User: The target is an ABM domain-containing protein from Methanosarcinaceae, possibly just one domain of it, and the binder is a nanobody.

Target sequence: MTIRVVAKNQVKPEKVQEFMGLCKNLVEETLKEEGCIEYGVYQELENPEALTMLEEWKDESSLDEHLKSNHFREIFPLLSECLEKETEISICRKKL

Starting design: EVQLVESGGGLVQAGGSLRLSCVASGITLSEYGAAWYRQPPGNERDWVATILRRGPDYADSVKGRFTVSRDNAKNTLYLQMNSLEPEDTATYYCWDWRASIWGQGTLVTVSS

Predicted complex (target, then binder):
């Protein structure tokens, strides 16, 4: 039923602080969304430039509403300017 | 290697139409958020349209004039632009949130 999203980002070392600043705003607004169960940014312990968004959504409709939101449309493209390479995104349905 | 390649831009008179294409390679375009953005000369990049599994959504400035669509067999996102206005002049970019990458862009110039 719920949707888990894992978005792995490899951030340019000099852009980590900027990336985190953009993410703070994105997280704050996203957590206000009715269908958002979990939304956070996690830094790998052994690779500080690797920053992962871990998200959980009530259903596919809730994820759709997130993707249509102003905070997603405005902020997420700006995050790509901080990256070394393309974000790896997995969208998963919880099975167990 | 993941690539998004936009094409179909050009010079067109106000009131005219263009159809933009974005061909993806190295990934399959996501049903969860492929989009068009545009960057007017000297300005920031603006959201134009997103196609979601449940249907498209449009910026107010283009609603009723632009139509986003996709052809999964060709791994291609389209933007049909009708009733073009000089304010639509911009470089148009394809974007896929799943891969979080930008295409190279295609320039659309609308003359009065």
């Amino acid at each position: 039923m719920t949707i888990r999203v894992v978005a792995k980002n490899q951030v340019k070392p000099e852009k980590v602080q900027e990336f985190m600043g953009l993410c703070k705003n994105l997280v704050e607004e996203t957590l206000k969304e009715e269908g958002c169960i979990e939304y956070g940014v996690y830094q790998e312990l052994e690779n500080p430039e690797a920053l992962t968004m871990l998200e959980e959504w009530k259903d596919e409709s809730s994820l759709d509403e997130h993707l249509k939101s102003n905070h997603f449309r405005e902020i997420f493209p700006l995050l790509s300017e901080c990256l070394e390479k393309e974000t790896e995104i997995s969208i998963c349905r919880k099975k167990l | 290697e993941v690539q998004l390649v936009e094409s179909g831009g050009g010079l067109v008179q106000a009131g005219g139409s263009l159809r933009l294409s974005c061909v993806a390679s190295g990934i399959t375009l996501s049903e969860y958020g492929a989009a068009w953005y545009r960057q007017p000369p000297g300005n920031e990049r603006d959201w134009v349209a997103t196609i979601l599994r449940r249907g498209p959504d449009y910026a107010d400035s283009v609603k009723g004039r632009f139509t986003v669509s996709r052809d999964n067999a060709k791994n291609t996102l389209y933007l049909q632009m009708n009733s073009l206005e000089p304010e639509d002049t911009a470089t148009y970019y394809c974007w896929d949130w799943r891969a979080s990458i930008w295409g190279q862009g295609t320039l659309v110039t609308v003359s009065s």

How does the nanobody sit?

Reply: Every effect described here rests on a computed assessment of the interface, and the structures too are predictions, not measurements. Numbering is sequential along each chain, with no antibody scheme.

The nanobody covers a face made of helices and strands. In CDR3, Trp95 and Trp97 lie against hydrophobic target residues, including Phe72, Phe76 and Ile89, with Tyr32 of CDR1 alongside. CDR2 meets the target helix carrying Glu60, Asp64 and Lys68. From the framework, Tyr37 and Trp47 reach target Arg73, Trp102 meets target Pro77, and Val2 meets target Glu86. This design is the initial baseline.

User: The binder's Arg54 packs against target Asp64 and forms a salt bridge with it. What does Arg54Ser do?

Reply: The predicted effect is positive, making this the new baseline. Ser54 hydrogen-bonds to Asp64, and binder Trp95 gains a hydrogen bond to target Ser80. A short polar group may serve the aspartate without the cost of immobilizing a long, flexible arginine.

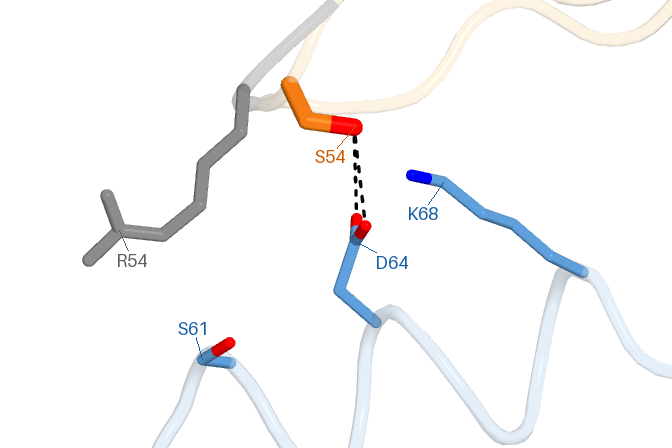
Arg54Ser near target Ser61, Asp64 and Lys68, with the old side chain gray, the new one orange and the target's residues blue. These views use one predicted model apiece and draw its polar contacts as dashes; some don't hold up in repeat predictions, and the text doesn't count them.

User: Next door, Arg53 has a salt bridge with target Glu60. How about Arg53Ser?

Reply: That is predicted to weaken binding, so Arg53 stays. Ser53 hydrogen-bonds to target Asp64 through both side chain and backbone, and the Ser54 backbone joins in. These bonds apparently cannot replace the charge pairing with Glu60, which needs a longer, positive side chain.

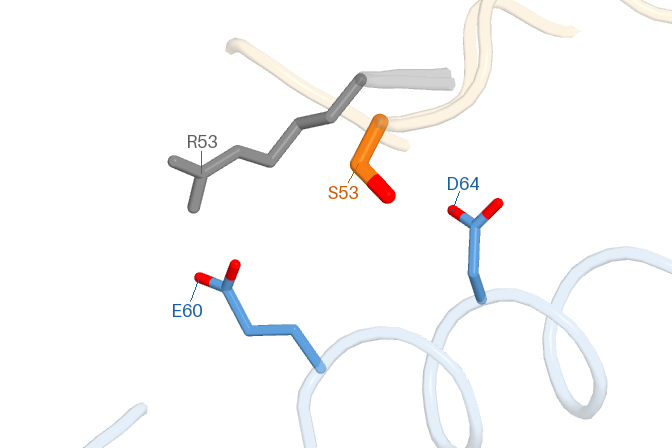
Arg53Ser with target Glu60 and Asp64.

User: Tyr32 rests on target Leu63 and Ile91. What happens with Tyr32Gly?

Reply: The predicted effect is strongly negative. Gly32 only grazes target Leu67, and Ser54 loses its bond to target Asp64, though Ser100 gains one to target Ser80. Removing the ring probably leaves a hydrophobic patch uncovered.

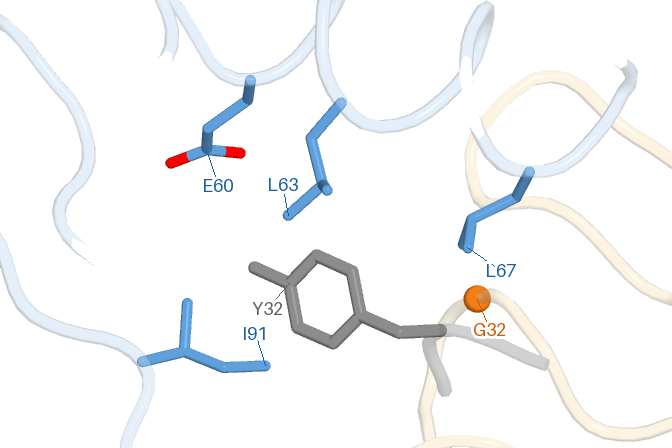
Tyr32Gly with target Glu60, Leu63, Leu67 and Ile91.

User: In CDR3, Arg98 just brushes target Thr87 and Ile89. And Arg98Glu?

Reply: This change is predicted to strengthen binding and joins Ser54 in the baseline. Glu98 packs on target Ile91, while binder Ser100 gains a hydrogen bond to target Ser80. No salt bridge appears, so the benefit may come from a better fit against the strand rather than from the reversed charge.

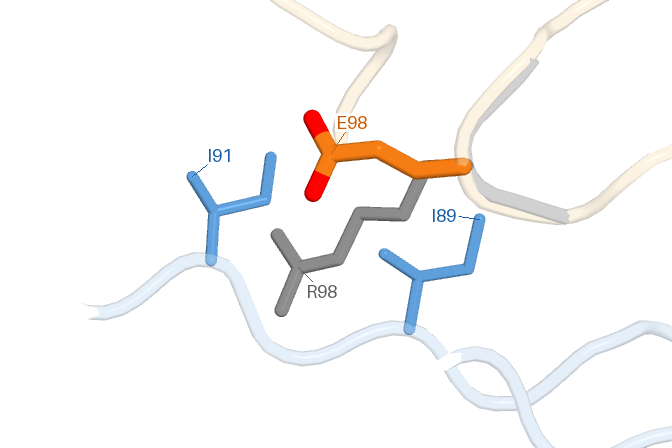
Arg98Glu with target Ile89 and Ile91.

User: Back at Tyr32, still on target Leu63 and Ile91, what does Tyr32Thr give?

Reply: Binding is predicted to weaken greatly. Thr32 turns to target Asp64, packing and hydrogen-bonding there, and Arg53 gains a salt bridge to the same residue. Meanwhile the framework loses contacts with target Arg73, Glu81 and Glu86. Like glycine, threonine seems too small to cover the hydrophobic patch.

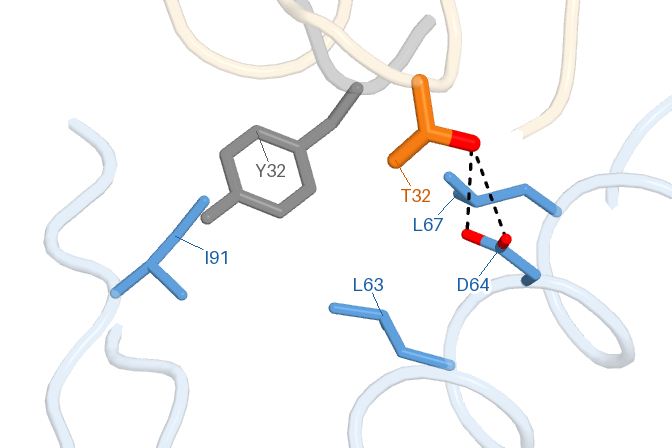
Tyr32Thr with target Leu63, Asp64, Leu67 and Ile91.

User: The backbone of Ala99 hydrogen-bonds to the backbone of target Thr87. What about Ala99Pro?

Reply: It has a large negative predicted effect. Pro99 makes no lasting target contact, and binder Val2, Arg45 and Trp95 each lose an interaction. Proline has no backbone NH to donate and restricts the loop's shape, either of which could break the pairing with Thr87.

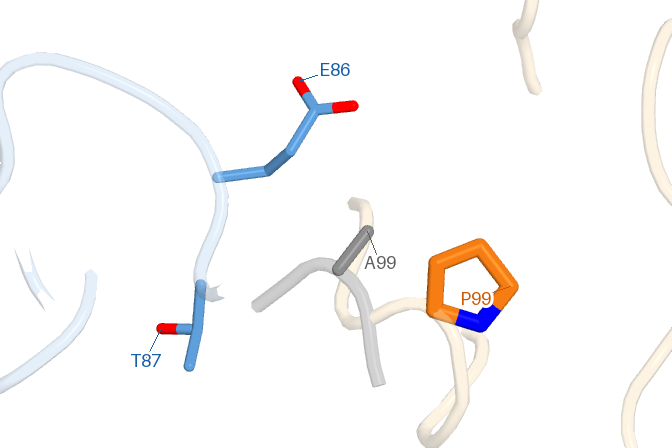
Ala99Pro with target Glu86 and Thr87.

User: Ser100 hydrogen-bonds to target Ser80 through its side chain and backbone. How does Ser100Asn fare?

Reply: Here the predicted effect is positive, and Asn100 is carried into the baseline. It keeps the backbone bond to Ser80, packs on target Phe76 and Ser80, and hydrogen-bonds to the Phe76 backbone. Binder Ala99 also settles against target Glu86. The amide's extra reach probably supplies a well-placed bond, outweighing the contacts that binder Tyr37, Arg45 and Trp95 give up.

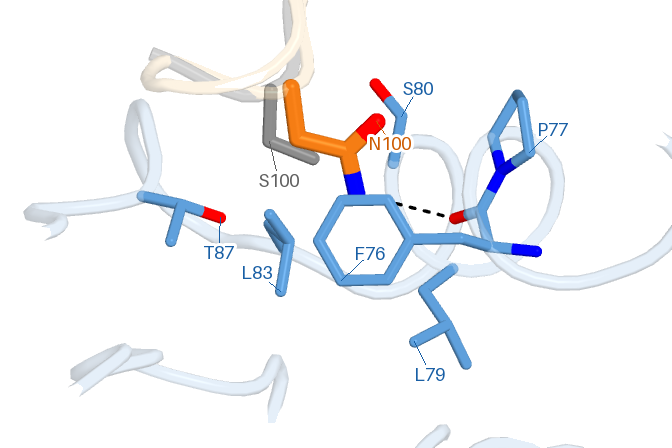
Ser100Asn with target Phe76, Pro77, Leu79, Ser80, Leu83 and Thr87.

User: Glu98 now lies against target Ile89 and Ile91. What comes of Glu98Tyr?

Reply: The design is predicted to bind more weakly, so Glu98 remains. Tyr98 retains Ile91 but not Ile89, and binder Leu52 slips off target Asp64. Although the surface is hydrophobic, a rigid ring may fit it less well than glutamate, which is also smaller than the original arginine.

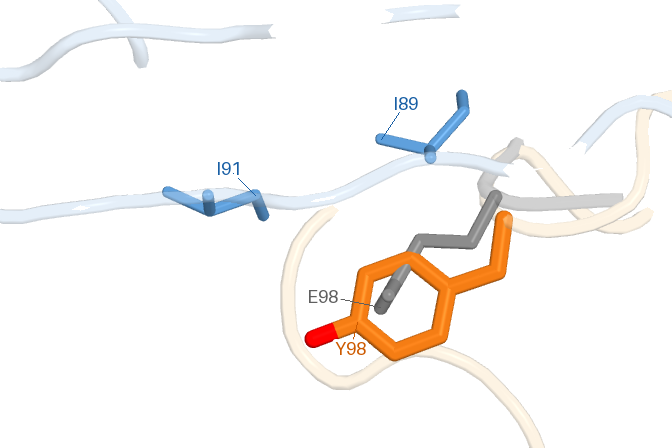
Glu98Tyr with target Ile89 and Ile91.

User: Asn100 packs and hydrogen-bonds at target Phe76 and Ser80. What if the change is Asn100Leu?

Reply: The predicted effect is sharply negative, and the complex has no reliable placement, so new contacts cannot be described. Leucine is close to asparagine in size but has no side-chain hydrogen bonding, which suggests that polarity matters here.

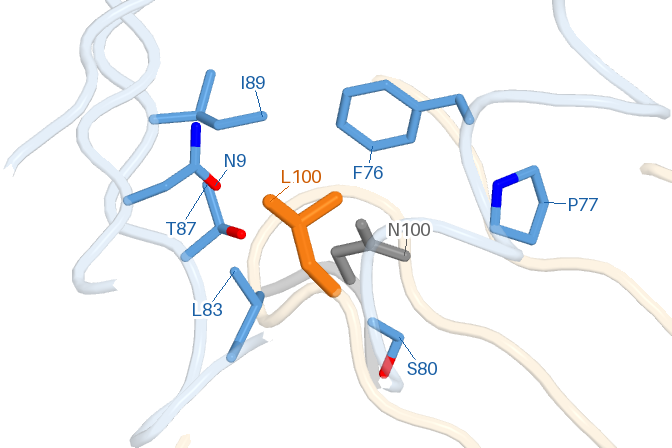
Asn100Leu, laid onto the baseline's pose, with target residues including Phe76, Ser80, Leu83 and Thr87.

User: In CDR2, Leu52 sits on target Asp64, Leu67 and Lys68. And Leu52Ile?

Reply: That is predicted to weaken binding. Ile52 touches the same residues, so the contacts offer no explanation. Branching closer to the backbone might suit the loop less well.

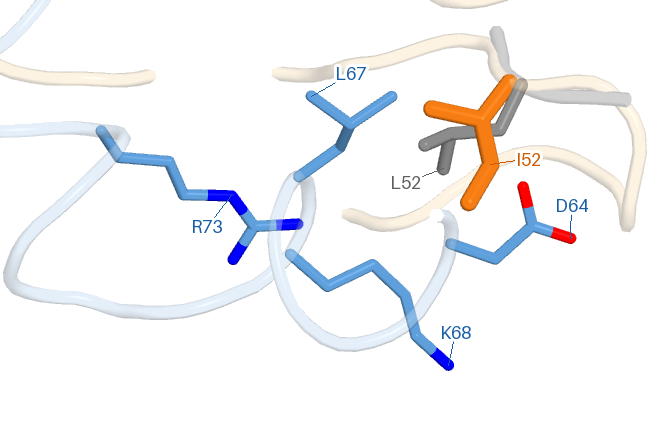
Leu52Ile with target Asp64, Leu67, Lys68 and Arg73.

User: Trp95 packs on target Phe72, Phe76 and Pro77. What does Trp95Met do?

Reply: A large weakening of binding is predicted. Met95 holds only Phe76. Binder Tyr37 and Trp102 pick up contacts nearby, but Val2 and Ala99 leave target Glu86, and Glu98 leaves target Ile89. A thin, flexible chain probably cannot span the surface that the broad indole ring covers.

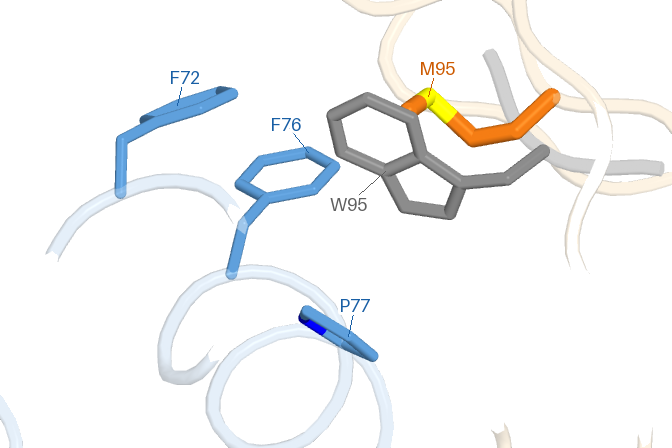
Trp95Met with target Phe72, Phe76 and Pro77.

User: Besides its backbone bond to target Thr87, Ala99 touches target Glu86. How about Ala99Glu?

Reply: The predicted effect is negative, though milder than with proline. Glu99 preserves both interactions, so lost contacts are not the explanation. Placing a negative charge beside Glu86 is a plausible cost.

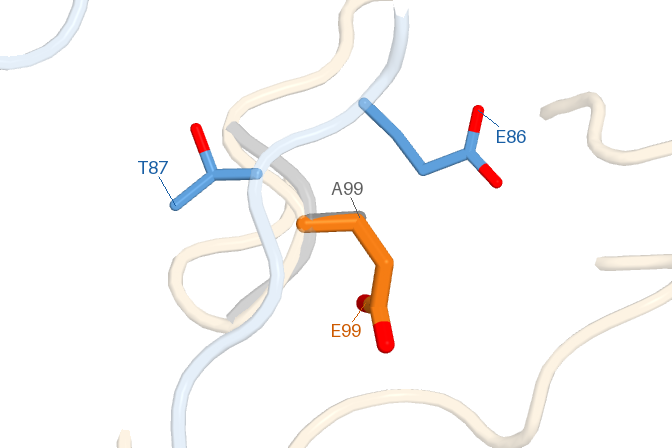
Ala99Glu with target Glu86 and Thr87.

User: Returning to Trp95, on target Phe72, Phe76 and Pro77, what happens with Trp95Tyr?

Reply: This is predicted to weaken binding, less severely than methionine. Tyr95 keeps Pro77 but misses both phenylalanines, and binder Leu52, Trp97 and Ala99 each shed a contact. An aromatic ring alone appears insufficient, with tryptophan's size and shape counting too.

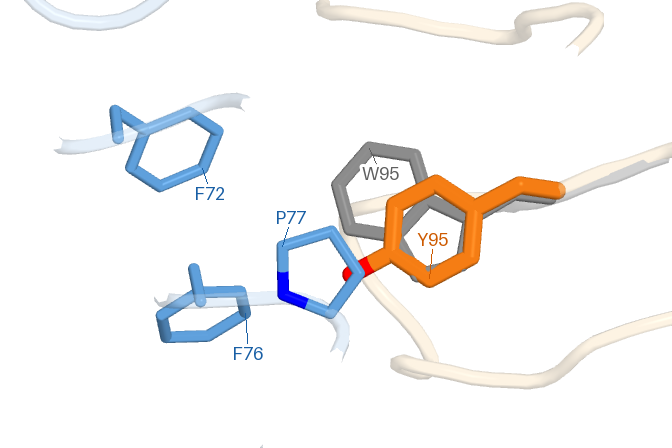
Trp95Tyr with target Phe72, Phe76 and Pro77.

User: What about Asn100Glu, replacing the amide that bonds to the backbone of target Phe76?

Reply: Its predicted effect is strongly negative, and again no dependable binding arrangement emerges. Glutamate is longer and charged, and normally cannot donate a hydrogen bond to a backbone carbonyl. Being polar is probably not enough at this position.

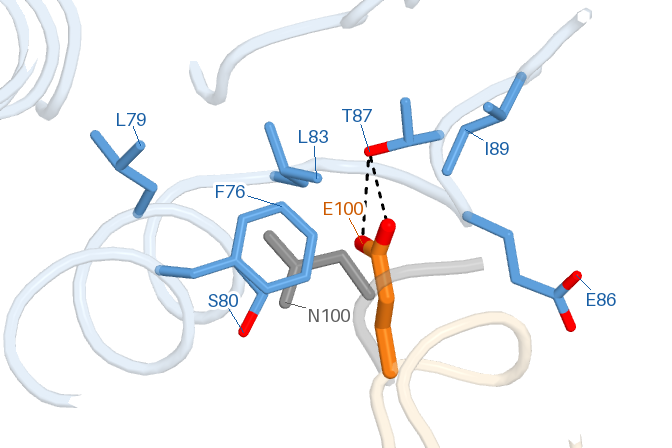
Asn100Glu with target residues including Phe76, Ser80, Glu86 and Thr87.

User: Trp97 reaches target Val5, Leu63, Leu67, Phe72, Phe76, Ile89 and Ile91. How does Trp97Val fare?

Reply: Binding is predicted to weaken. Val97 touches only Phe72, and binder Leu52 and Trp102 lose contacts too. Valine likely leaves much of this hydrophobic hollow between helices and strands empty. Still, the penalty is smaller than for Trp95Met, so the breadth of a residue's contacts is an imperfect guide.

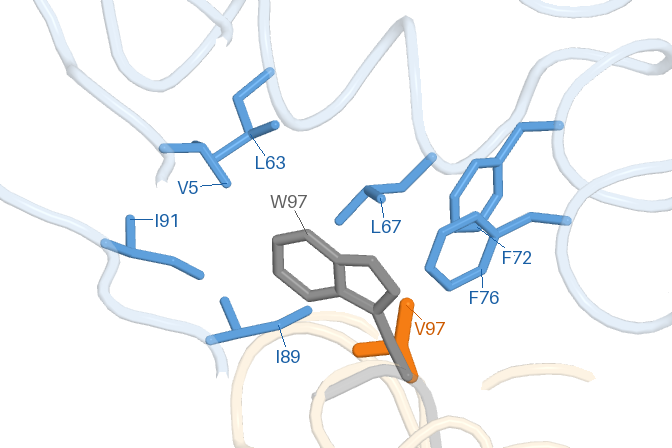
Trp97Val with target Val5, Leu63, Leu67, Phe72, Phe76, Ile89 and Ile91.

User: And Asn100Tyr, in place of the asparagine lying against target Phe76 and Ser80?

Reply: The predicted effect is large and negative. Tyr100 packs on target Phe76, Leu83 and Thr87, but both of the asparagine's hydrogen bonds disappear, as does binder Trp102's bond to the backbone of target Pro77. The bulky ring seems to displace the loop from its polar partners.

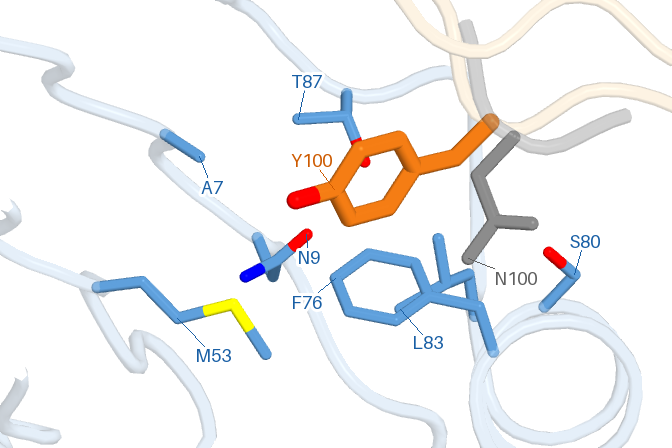
Asn100Tyr with target residues including Phe76, Ser80, Leu83 and Thr87.

User: What does Asn100His do at that same site, where Asn100 bonds to target Phe76 and Ser80?

Reply: It is predicted to weaken binding substantially. His100 keeps the backbone bond to Ser80 and packs on target Phe76, Leu83 and Thr87, yet makes no bond to the Phe76 backbone. Histidine can donate a hydrogen bond, but its ring presumably lacks the right geometry, and new contacts from binder Tyr37, Arg45 and Trp95 do not compensate.

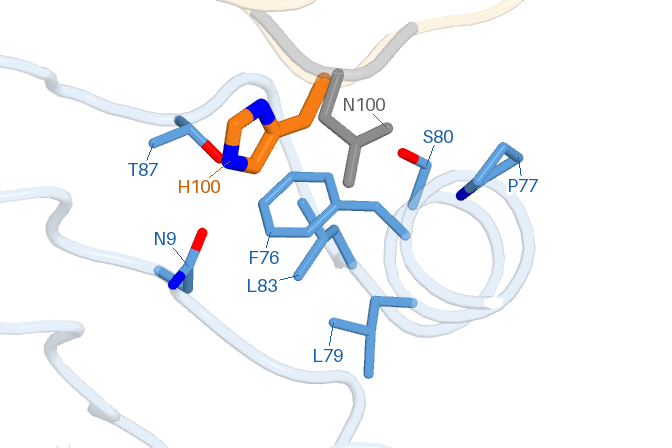
Asn100His with target residues including Phe76, Ser80, Leu83 and Thr87.

User: Tyr32 still covers target Leu63 and Ile91. How about Tyr32Trp?

Reply: The predicted effect is essentially neutral, and the baseline keeps Tyr32. Trp32 retains those contacts and adds target Glu60 and Leu67. Together with the glycine and threonine designs, this suggests that the patch needs a large side chain and that tyrosine is already large enough.

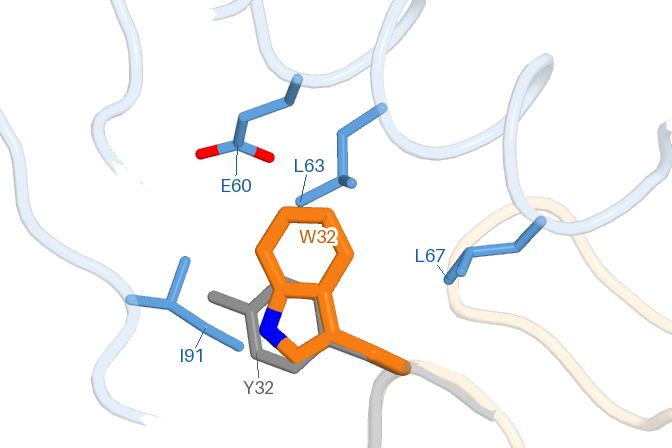
Tyr32Trp with target Glu60, Leu63, Leu67 and Ile91.

User: What comes of Asn100Val, given the asparagine's packing and hydrogen bonds at target Phe76 and Ser80?

Reply: Much weaker binding is predicted. Val100 packs on target Phe76, Ser80 and Thr87 but forms neither hydrogen bond, and binder Leu52, Trp95 and Ala99 lose contacts. Compactness alone does not seem to suffice: the side chains that fare best here, asparagine and then serine, are also polar and uncharged.

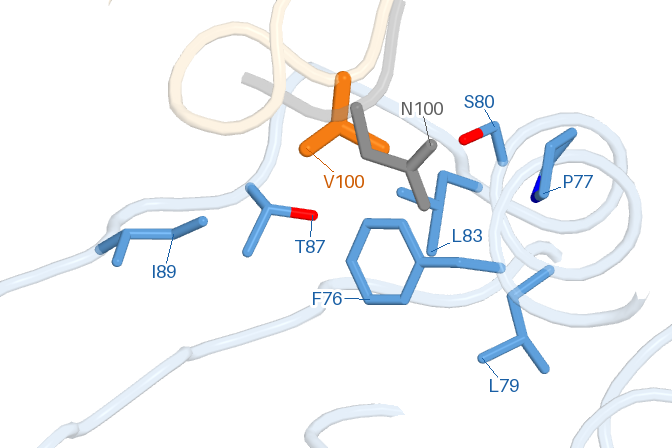
Asn100Val with target residues including Phe76, Ser80, Thr87 and Ile89.

User: Which design is best overall?

Reply: The one combining Arg54Ser, Arg98Glu and Ser100Asn. It is predicted to bind far more strongly than the starting design, with a confidently modelled interface, though whether it really binds is unknown.

Final design: EVQLVESGGGLVQAGGSLRLSCVASGITLSEYGAAWYRQPPGNERDWVATILRSGPDYADSVKGRFTVSRDNAKNTLYLQMNSLEPEDTATYYCWDWEANIWGQGTLVTVSS

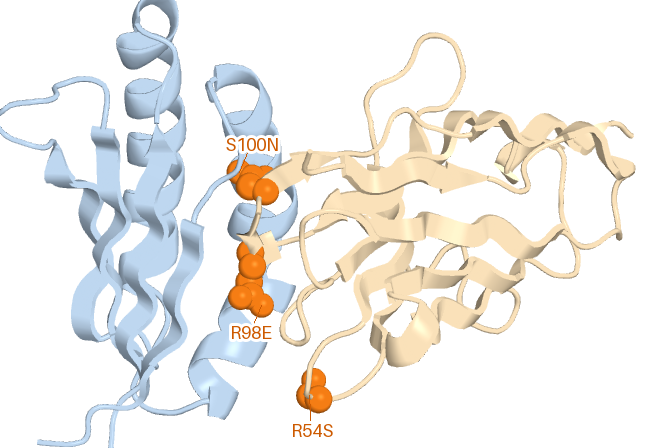
The whole final complex, with the target pale blue, the binder pale orange and the side chains that differ from the start as orange spheres.

User: So what does this target want from a binder?

Reply: The predictions favor large aromatic side chains over its hydrophobic surface: Trp95 on target Phe72, Phe76 and Pro77, Trp97 in the hollow between helices and strands, and tyrosine or tryptophan at binder position 32 over target Leu63 and Ile91.

Beside that core, they favor precise polar contacts. Binder Asn100 bonds to the backbone of target Phe76, Ala99 pairs backbone to backbone with target Thr87, and Glu98 lies along target Ile89 and Ile91. In CDR2, the preference is for leucine at 52, arginine at 53 to meet target Glu60, and serine at 54 to meet target Asp64.

They argue against shrinking the aromatics, putting proline or glutamate at binder position 99, using arginine or tyrosine at 98, and placing hydrophobic, ring-bearing or negatively charged side chains at 100.